Target: bacterial dihydrofolate reductase.

Target sequence: MQLSAIVATDRLGTIGKDGEIPWYLPADLKFFKRITSGHPVIMGRKTFRSIGRPLPNRTNIVLTRDPFFTATGTVVVHSLREALGHPAVTESPETFIIGGGELYRAALPLTTTVYRTIVDTEVADGDAFFPGLPAEEWREVWSEAHRPDRKNEYAFRFSRLVRK

Starting minibinder sequence: MPKTRSERDEDRADRLGNLAADMIARILRRRGIPADDVDLELEAELVRRVQRFFGDLSDDEAERLARRAVRLYYLVYAPLQ

Structure prediction before any mutation:
């Protein structure tokens, strides 16, 4: 079983501000949906609230310390170990960490692939961040650059990085 | 434990976001517009509709709510393409 992260950040590593994604990039939403569909996804409670509903065609695993949290259509777990031991994850070839910042950091030692979109902006006063990926530990194996257009507010670059 | 005021406000914002997404989904489906065809001009129109429908939202609040709603529509309601 491969553990991957998928994330969009600005140039500063920002992934969020005030519980929201601070850009409009439908191309990145399309990429995210294509990459993660058919695979389990693991997220924190704040990320689940930001999305608002379970993502279809995926097992949605929500990690929280709140013993009373429930959400229809999700699997609620209370540790990363519990998430990674769930049958949907153990029986799947690839599982995705989809946020937030604390979960990305906690999962990073076990993560072997990162799909990172870099959005060409710098968010003022961001409050959630993706951890650094040291070049001595990670190799970029693919990238694709995109200019802003009628639909996408900023330039951005998709990339896939693998642990050396 | 009982929810704090901040947690109750977050819960209300989540409910408003979901209502806005349902409204936007109905608009887009009725017009036959795929989620990946919501350009910046249409996004701006949807912001104005959210602001008008939900009353006294500031411009920033309406933009955040509409953007969240379009993301929800794209990620959850639109078919995979």
């Amino acid at each position: 079983m491969q553990l991957s992260a998928i994330v969009a950040t600005d140039r500063l590593g920002t992934i969020g501000k005030d519980g929201e994604i601070p850009w409009y990039l439908p191309a990145d939403l399309k990429f995210f949906k294509r990459i993660t569909s058919g695979h389990p996804v693991i997220m924190g409670r704040k990320t689940f609230r930001s999305i608002g509903r379970p993502l279809p065609n995926r097992t949605n695993i929500v990690l929280t310390r709140d013993p009373f949290f429930t959400a229809t259509g999700t699997v609620v777990v209370h540790s990363l170990r519990e998430a990674l031991g769930h049958p949907a994850v153990t029986e799947s070839p690839e599982t995705f960490i989809i946020g937030g910042g604390e979960l990305y950091r906690a999962a990073l030692p076990l993560t072997t692939t990162v799909y990172r979109t870099i959005v060409d902006t710098e968010v003022a006063d961001g409050d959630a961040f993706f951890p650094g990926l040291p070049a001595e530990e990670w190799r970029e194996v693919w990238s694709e650059a995109h200019r802003p257009d009628r639909k996408n507010e900023y330039a951005f670059r998709f990339s896939r990085l693998v642990r050396k | 434990m009982p929810k704090t005021r901040s947690e109750r406000d977050e819960d209300r914002a989540d409910r408003l976001g979901n209502l806005a997404a349902d409204m936007i989904a109905r608009i887009l489906r009725r017009r036959g517009i795929p989620a990946d065809d919501v350009d910046l001009e249409l996004e701006a129109e949807l912001v104005r509709r959210v602001q008008r429908f939900f009353g006294d939202l500031s411009d920033d609040e309406a933009e955040r709510l509409a953007r969240r709603a379009v993301r929800l529509y794209y990620l959850v309601y639109a078919p995979l393409q």

All structures and effects on binding described here were computed predictions rather than measurements.

## Variant 1: Val70Phe

Binder Val70, in helix 3, rested against Tyr24 in a target loop. With Val70Phe, affinity for the target was predicted to increase, and this variant replaced the starting design as the running best.

Phe70 still met Tyr24, and its larger aromatic side chain probably covered the tyrosine ring more fully. Elsewhere, binder Glu43 gained a hydrogen bond to target Tyr24, and binder Asn18 gained one to the backbone of target Gly52.

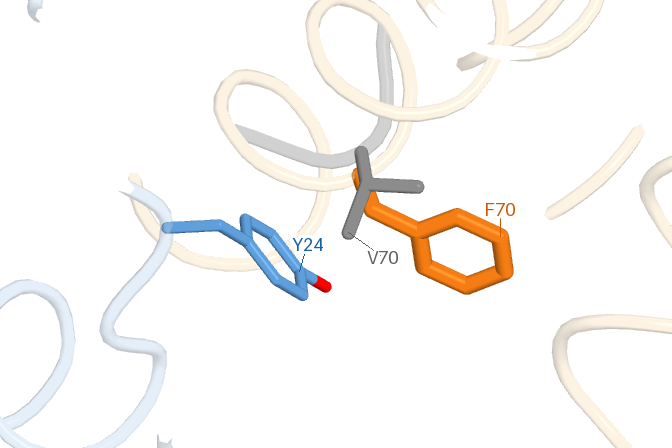
Val70Phe beside target Tyr24, with the old side chain in gray, the new one in orange and the target in blue. These views use one predicted model apiece and draw its polar contacts as dashes; only those that persist from model to model count as bonds in the text.

## Variant 2: Arg67Met

Arg67Met concerned a helix 3 arginine that had no steady target contact in the running best. The substitution was predicted to hurt binding and was not kept.

Met67 only grazed target Ile21, against which binder Arg71 now packed. These contacts did not explain the decline.

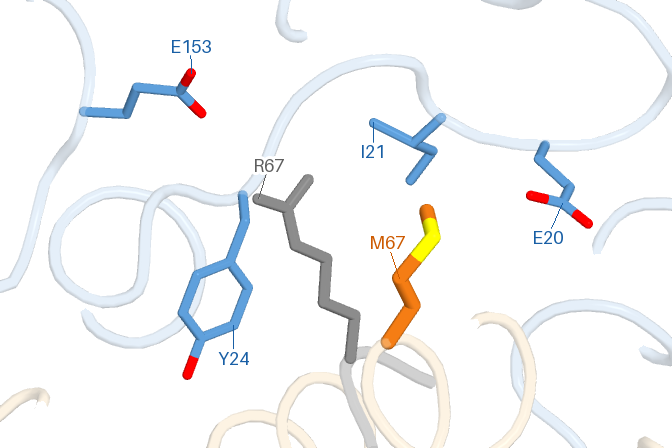
Arg67Met with target Glu20, Ile21, Tyr24 and Glu153.

## Variant 3: Asp36Glu

Asp36, in a binder loop, formed a salt bridge with target Lys30 and a backbone hydrogen bond to target Lys151. Asp36Glu left modelled binding about the same, and the running best stood.

The longer Glu36 made little contact with either lysine, suggesting that neither interaction was essential.

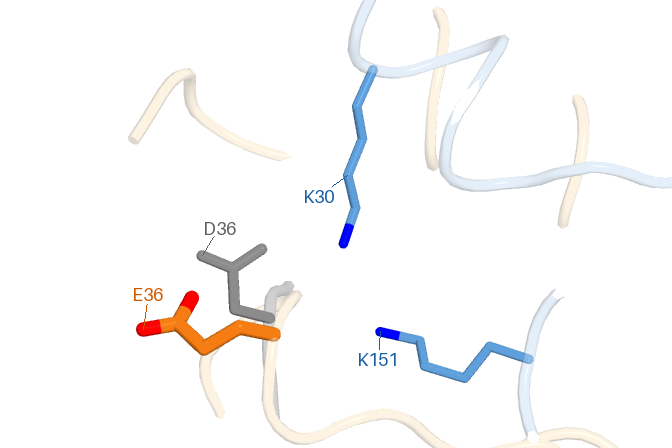
Asp36Glu with target Lys30 and Lys151.

## Variant 4: Asp14Asn

Binder Asp14, in helix 1, formed a salt bridge with target Arg49. Following Asp14Asn, the complex was predicted to be about as stable as with the running best, and Asp14 was retained.

The neutral amide lost the salt bridge and merely brushed target Arg49 and Gly52. The ion pair may have contributed little, as is common where water competes for the charges.

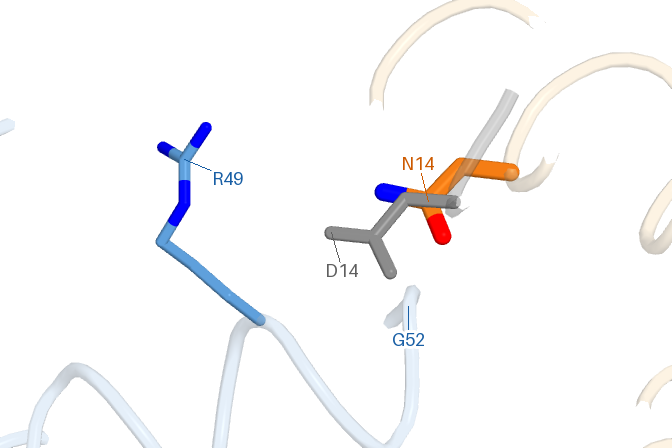
Asp14Asn near target Arg49 and Gly52.

## Variant 5: Leu75Asp

Binder Leu75, in helix 3, lay against Leu29 and Phe32 of a target helix. The Leu75Asp variant's predicted affinity fell below that of the running best, so leucine stayed.

Asp75 left both residues, instead contacting target Lys33 and Leu55 and forming a salt bridge with target Arg58. The new ion pair probably could not repay the lost hydrophobic packing and the cost of drawing a carboxylate out of water.

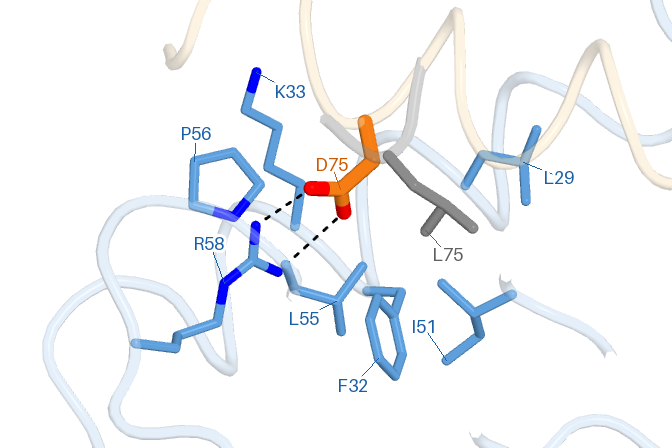
Leu75Asp among target residues including Leu29, Phe32, Lys33, Leu55 and Arg58.

## Variant 6: Arg71Val

Binder Arg71, in helix 3, hydrogen-bonded to the backbone of target Trp23 and packed against target Leu29. The computed verdict on Arg71Val was impaired binding, and the variant was set aside.

Val71 preserved the Leu29 contact but had no side-chain donor for the hydrogen bond, and binder Asn18 lost its bond to target Gly52. Arginine's reach and polar tip likely both mattered, although valine's poorer fit to a helix may also have contributed.

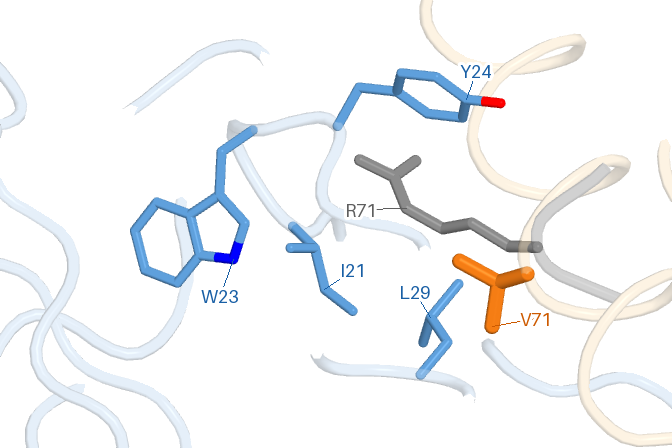
Arg71Val with target Ile21, Trp23, Tyr24 and Leu29.

## Variant 7: Asn18Gly

Binder Asn18, in helix 1, hydrogen-bonded to the backbone of target Gly52. With Asn18Gly, affinity was expected to decrease, and the running best was unchanged.

Gly18 lost that bond and scarcely reached target Arg53. Removing the polar side chain and placing a flexible glycine in a helix were both plausible costs, which new hydrogen bonds from binder Arg71 to target Ser50 apparently did not offset.

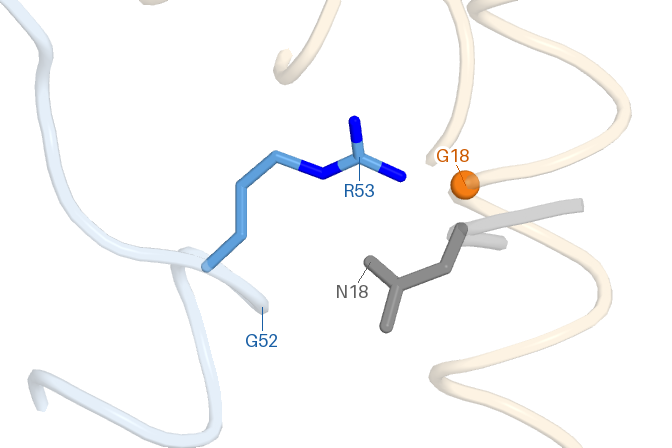
Asn18Gly near target Gly52 and Arg53.

## Variant 8: Glu43Lys

Glu43Lys reversed the charge of a helix 2 residue that both packed against and hydrogen-bonded to target Tyr24. It was predicted to help binding and joined Val70Phe in the running best.

Lys43 kept the packing without the hydrogen bond. Binder Leu40 gained contact with Tyr24 and a backbone-to-backbone hydrogen bond with target Arg150, against which binder Asp39 also settled. The benefit may have come from better seating of this segment, despite losses elsewhere that included the bond from binder Asn18 to target Gly52.

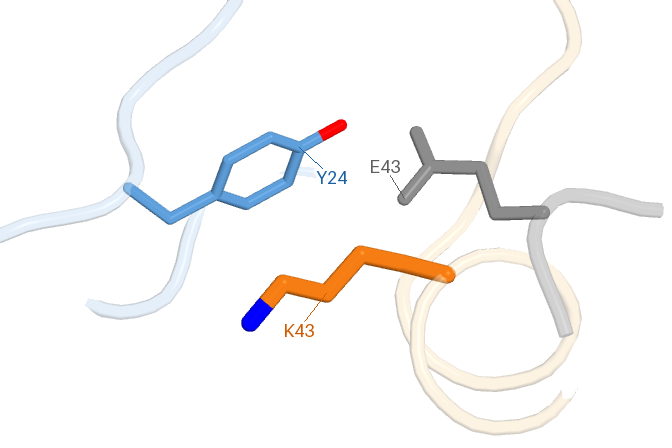
Glu43Lys beside target Tyr24.

## Variant 9: Asp14Tyr

Binder Asp14 was still paired with target Arg49. Asp14Tyr made no clear difference to predicted binding, and the variant was not carried forward.

Tyr14 leaned against Arg49, while binder Arg68 lost its hydrogen bond to that residue's backbone. As with asparagine, the negative charge at position 14 appeared dispensable.

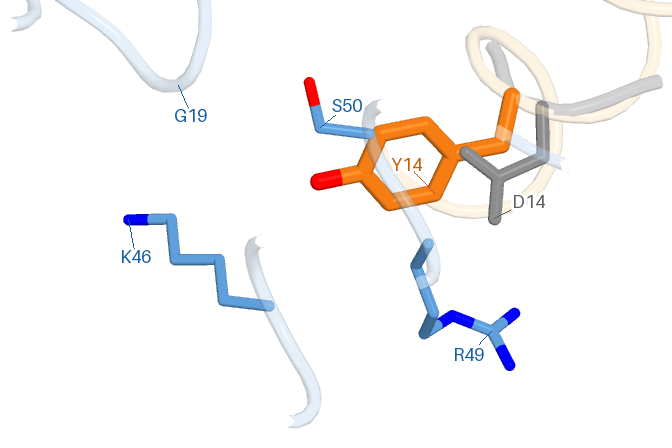
Asp14Tyr with target Gly19, Lys46, Arg49 and Ser50.

## Variant 10: Tyr77Ile

Binder Tyr77, late in helix 3, hydrogen-bonded to target Arg53. Following Tyr77Ile, the complex was predicted to be far more stable, and the substitution entered the running best.

Ile77 packed against Arg53, which now hydrogen-bonded to binder Asn18. Binder Val76 gained contact with target Leu55, and binder Pro79 with target Lys33, although binder Tyr74 and Ala78 lost their backbone hydrogen bonds to that lysine. The smaller, nonpolar side chain may have suited the arginine's aliphatic stem and let the end of the helix sit more snugly.

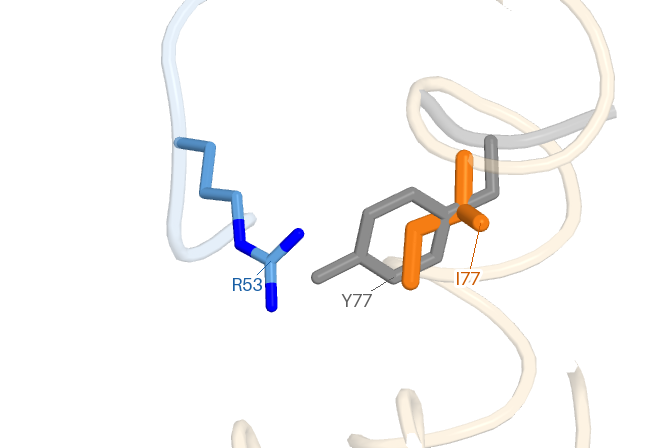
Tyr77Ile beside target Arg53.

## Variant 11: Asn18Gln

Asn18Gln lengthened the binder amide that now hydrogen-bonded to target Arg53. The variant's predicted affinity stayed near that of the running best, which kept Asn18.

Gln18 held that bond, packed against Arg53 and also bonded to the backbone of target Gly52. The added contacts brought no evident benefit, so either amide seemed adequate where glycine had fared worse.

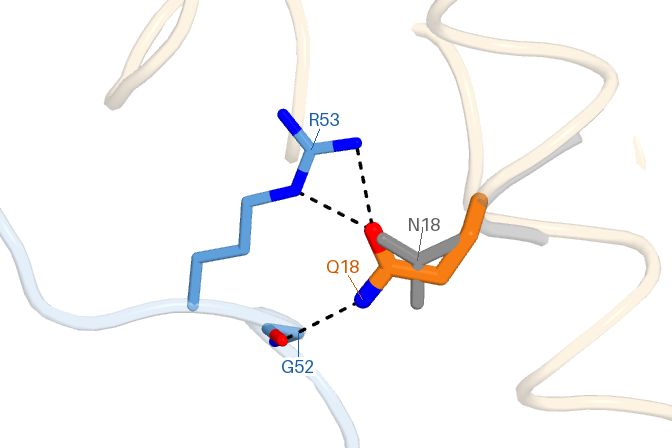
Asn18Gln near target Gly52 and Arg53.

## Variant 12: Arg67Asp

By this stage, binder Arg67 formed a salt bridge with target Glu20 and lay against target Pro22 and Trp23. Arg67Asp was judged a roughly equivalent binder in the prediction and was not adopted.

Asp67 touched target Tyr24 instead, while binder Arg68 and Arg71 each paired with Glu20. These neighbouring arginines may have compensated for the charge reversal.

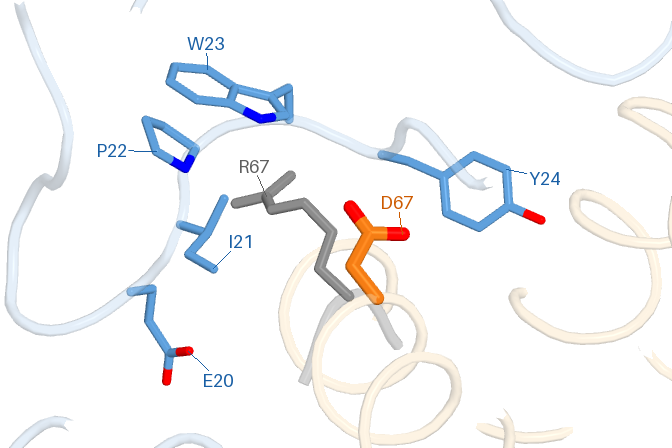
Arg67Asp with target Glu20, Ile21, Pro22, Trp23 and Tyr24.

## Variant 13: Asp14Tyr and Ala66Phe

Binder Asp14 formed its salt bridge with target Arg49, whereas Ala66, in helix 3, had no consistent target contact. With Asp14Tyr and Ala66Phe together, affinity was predicted to rise, and both passed into the running best.

Tyr14 packed against target Arg49 and Gly52, and Phe66 joined the side chains around target Tyr24. Binder Phe70 also gained contact with target Leu29. Since Asp14Tyr alone had been neutral, added aromatic packing from Phe66 was a plausible explanation. However, that comparison used an earlier background and Ala66Phe was never tested alone, so the gain could be assigned only to the pair.

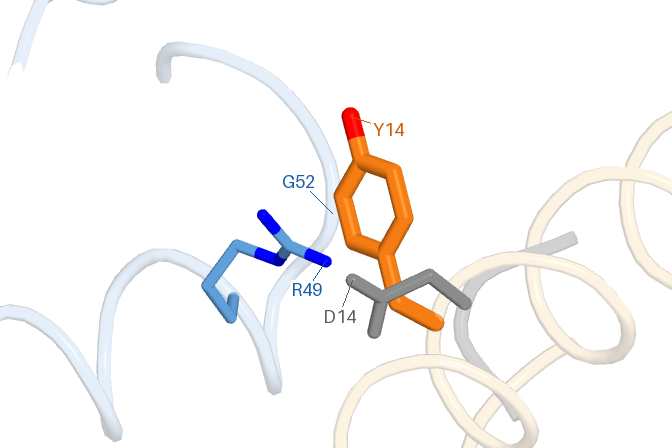
Asp14Tyr near target Arg49 and Gly52.

## Variant 14: Asp22Glu

Asp22Glu extended a helix 1 side chain that formed a salt bridge with target Arg53. It had little effect on predicted binding, and the running best kept Asp22.

Glu22 made the same salt bridge, presumably because the flexible partners could accommodate an extra methylene group.

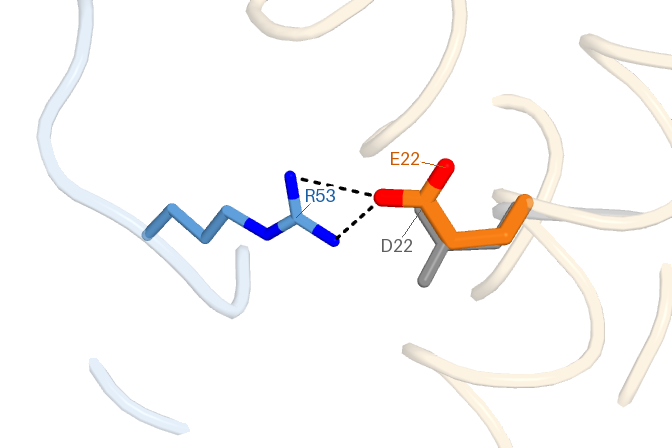
Asp22Glu beside target Arg53.

## Variant 15: Arg67Phe

Binder Arg67 now lay along target Pro22, Trp23 and Tyr24, without its salt bridge to target Glu20. Arg67Phe left computed binding much as it was and was not retained.

Phe67 covered the same residues, and binder Val38 gained a backbone hydrogen bond to Tyr24. In this background, the contact apparently did not require a positive charge.

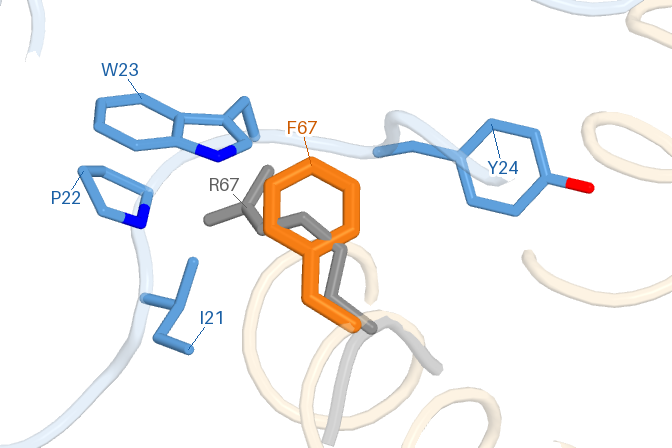
Arg67Phe with target Ile21, Pro22, Trp23 and Tyr24.

## Overall best design

Variant 13 ranked highest, carrying Asp14Tyr, Glu43Lys, Ala66Phe, Val70Phe and Tyr77Ile. It was predicted to bind far better than the starting design, and its interface was modelled with confidence.

Final sequence: MPKTRSERDEDRAYRLGNLAADMIARILRRRGIPADDVDLELKAELVRRVQRFFGDLSDDEAERLFRRAFRLYYLVIAPLQ

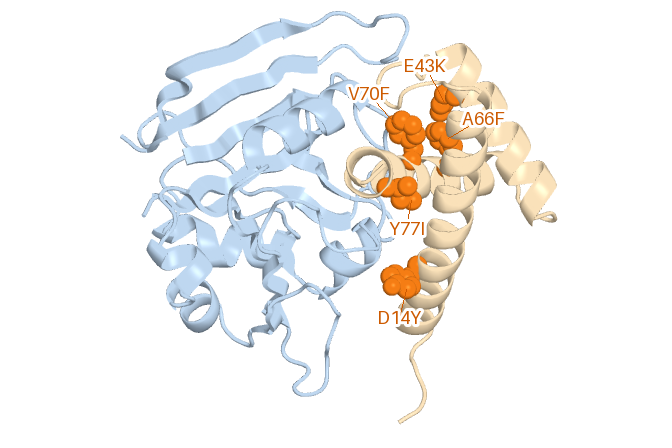
The whole final complex, with the target in pale blue, the binder in pale orange and side chains that differ from the start as orange spheres.

## What the predictions favored

Binder helix 3 carried most of the interface, and the predictions favored nonpolar packing in three areas. Target Tyr24 was surrounded by binder Leu40, Lys43, Phe66, Arg67 and Phe70, with phenylalanine preferred to valine at position 70 and lysine to glutamate at 43. Target Leu29, Phe32 and Leu55 suited a hydrophobic residue such as binder Leu75, with the long, hydrogen-bonding Arg71 nearby. At target Arg53, isoleucine was strongly preferred to tyrosine at binder position 77, while either amide served at 18.

The substitutions to avoid, according to the predictions, were aspartate at binder position 75, valine at 71 and glycine at 18. Methionine at 67 was also unfavorable in an early background, although aspartate and phenylalanine were tolerated later. Single substitutions at the salt-bridging positions 14, 22 and 36 changed little, suggesting that close packing mattered more for this target than adjusting those ion pairs.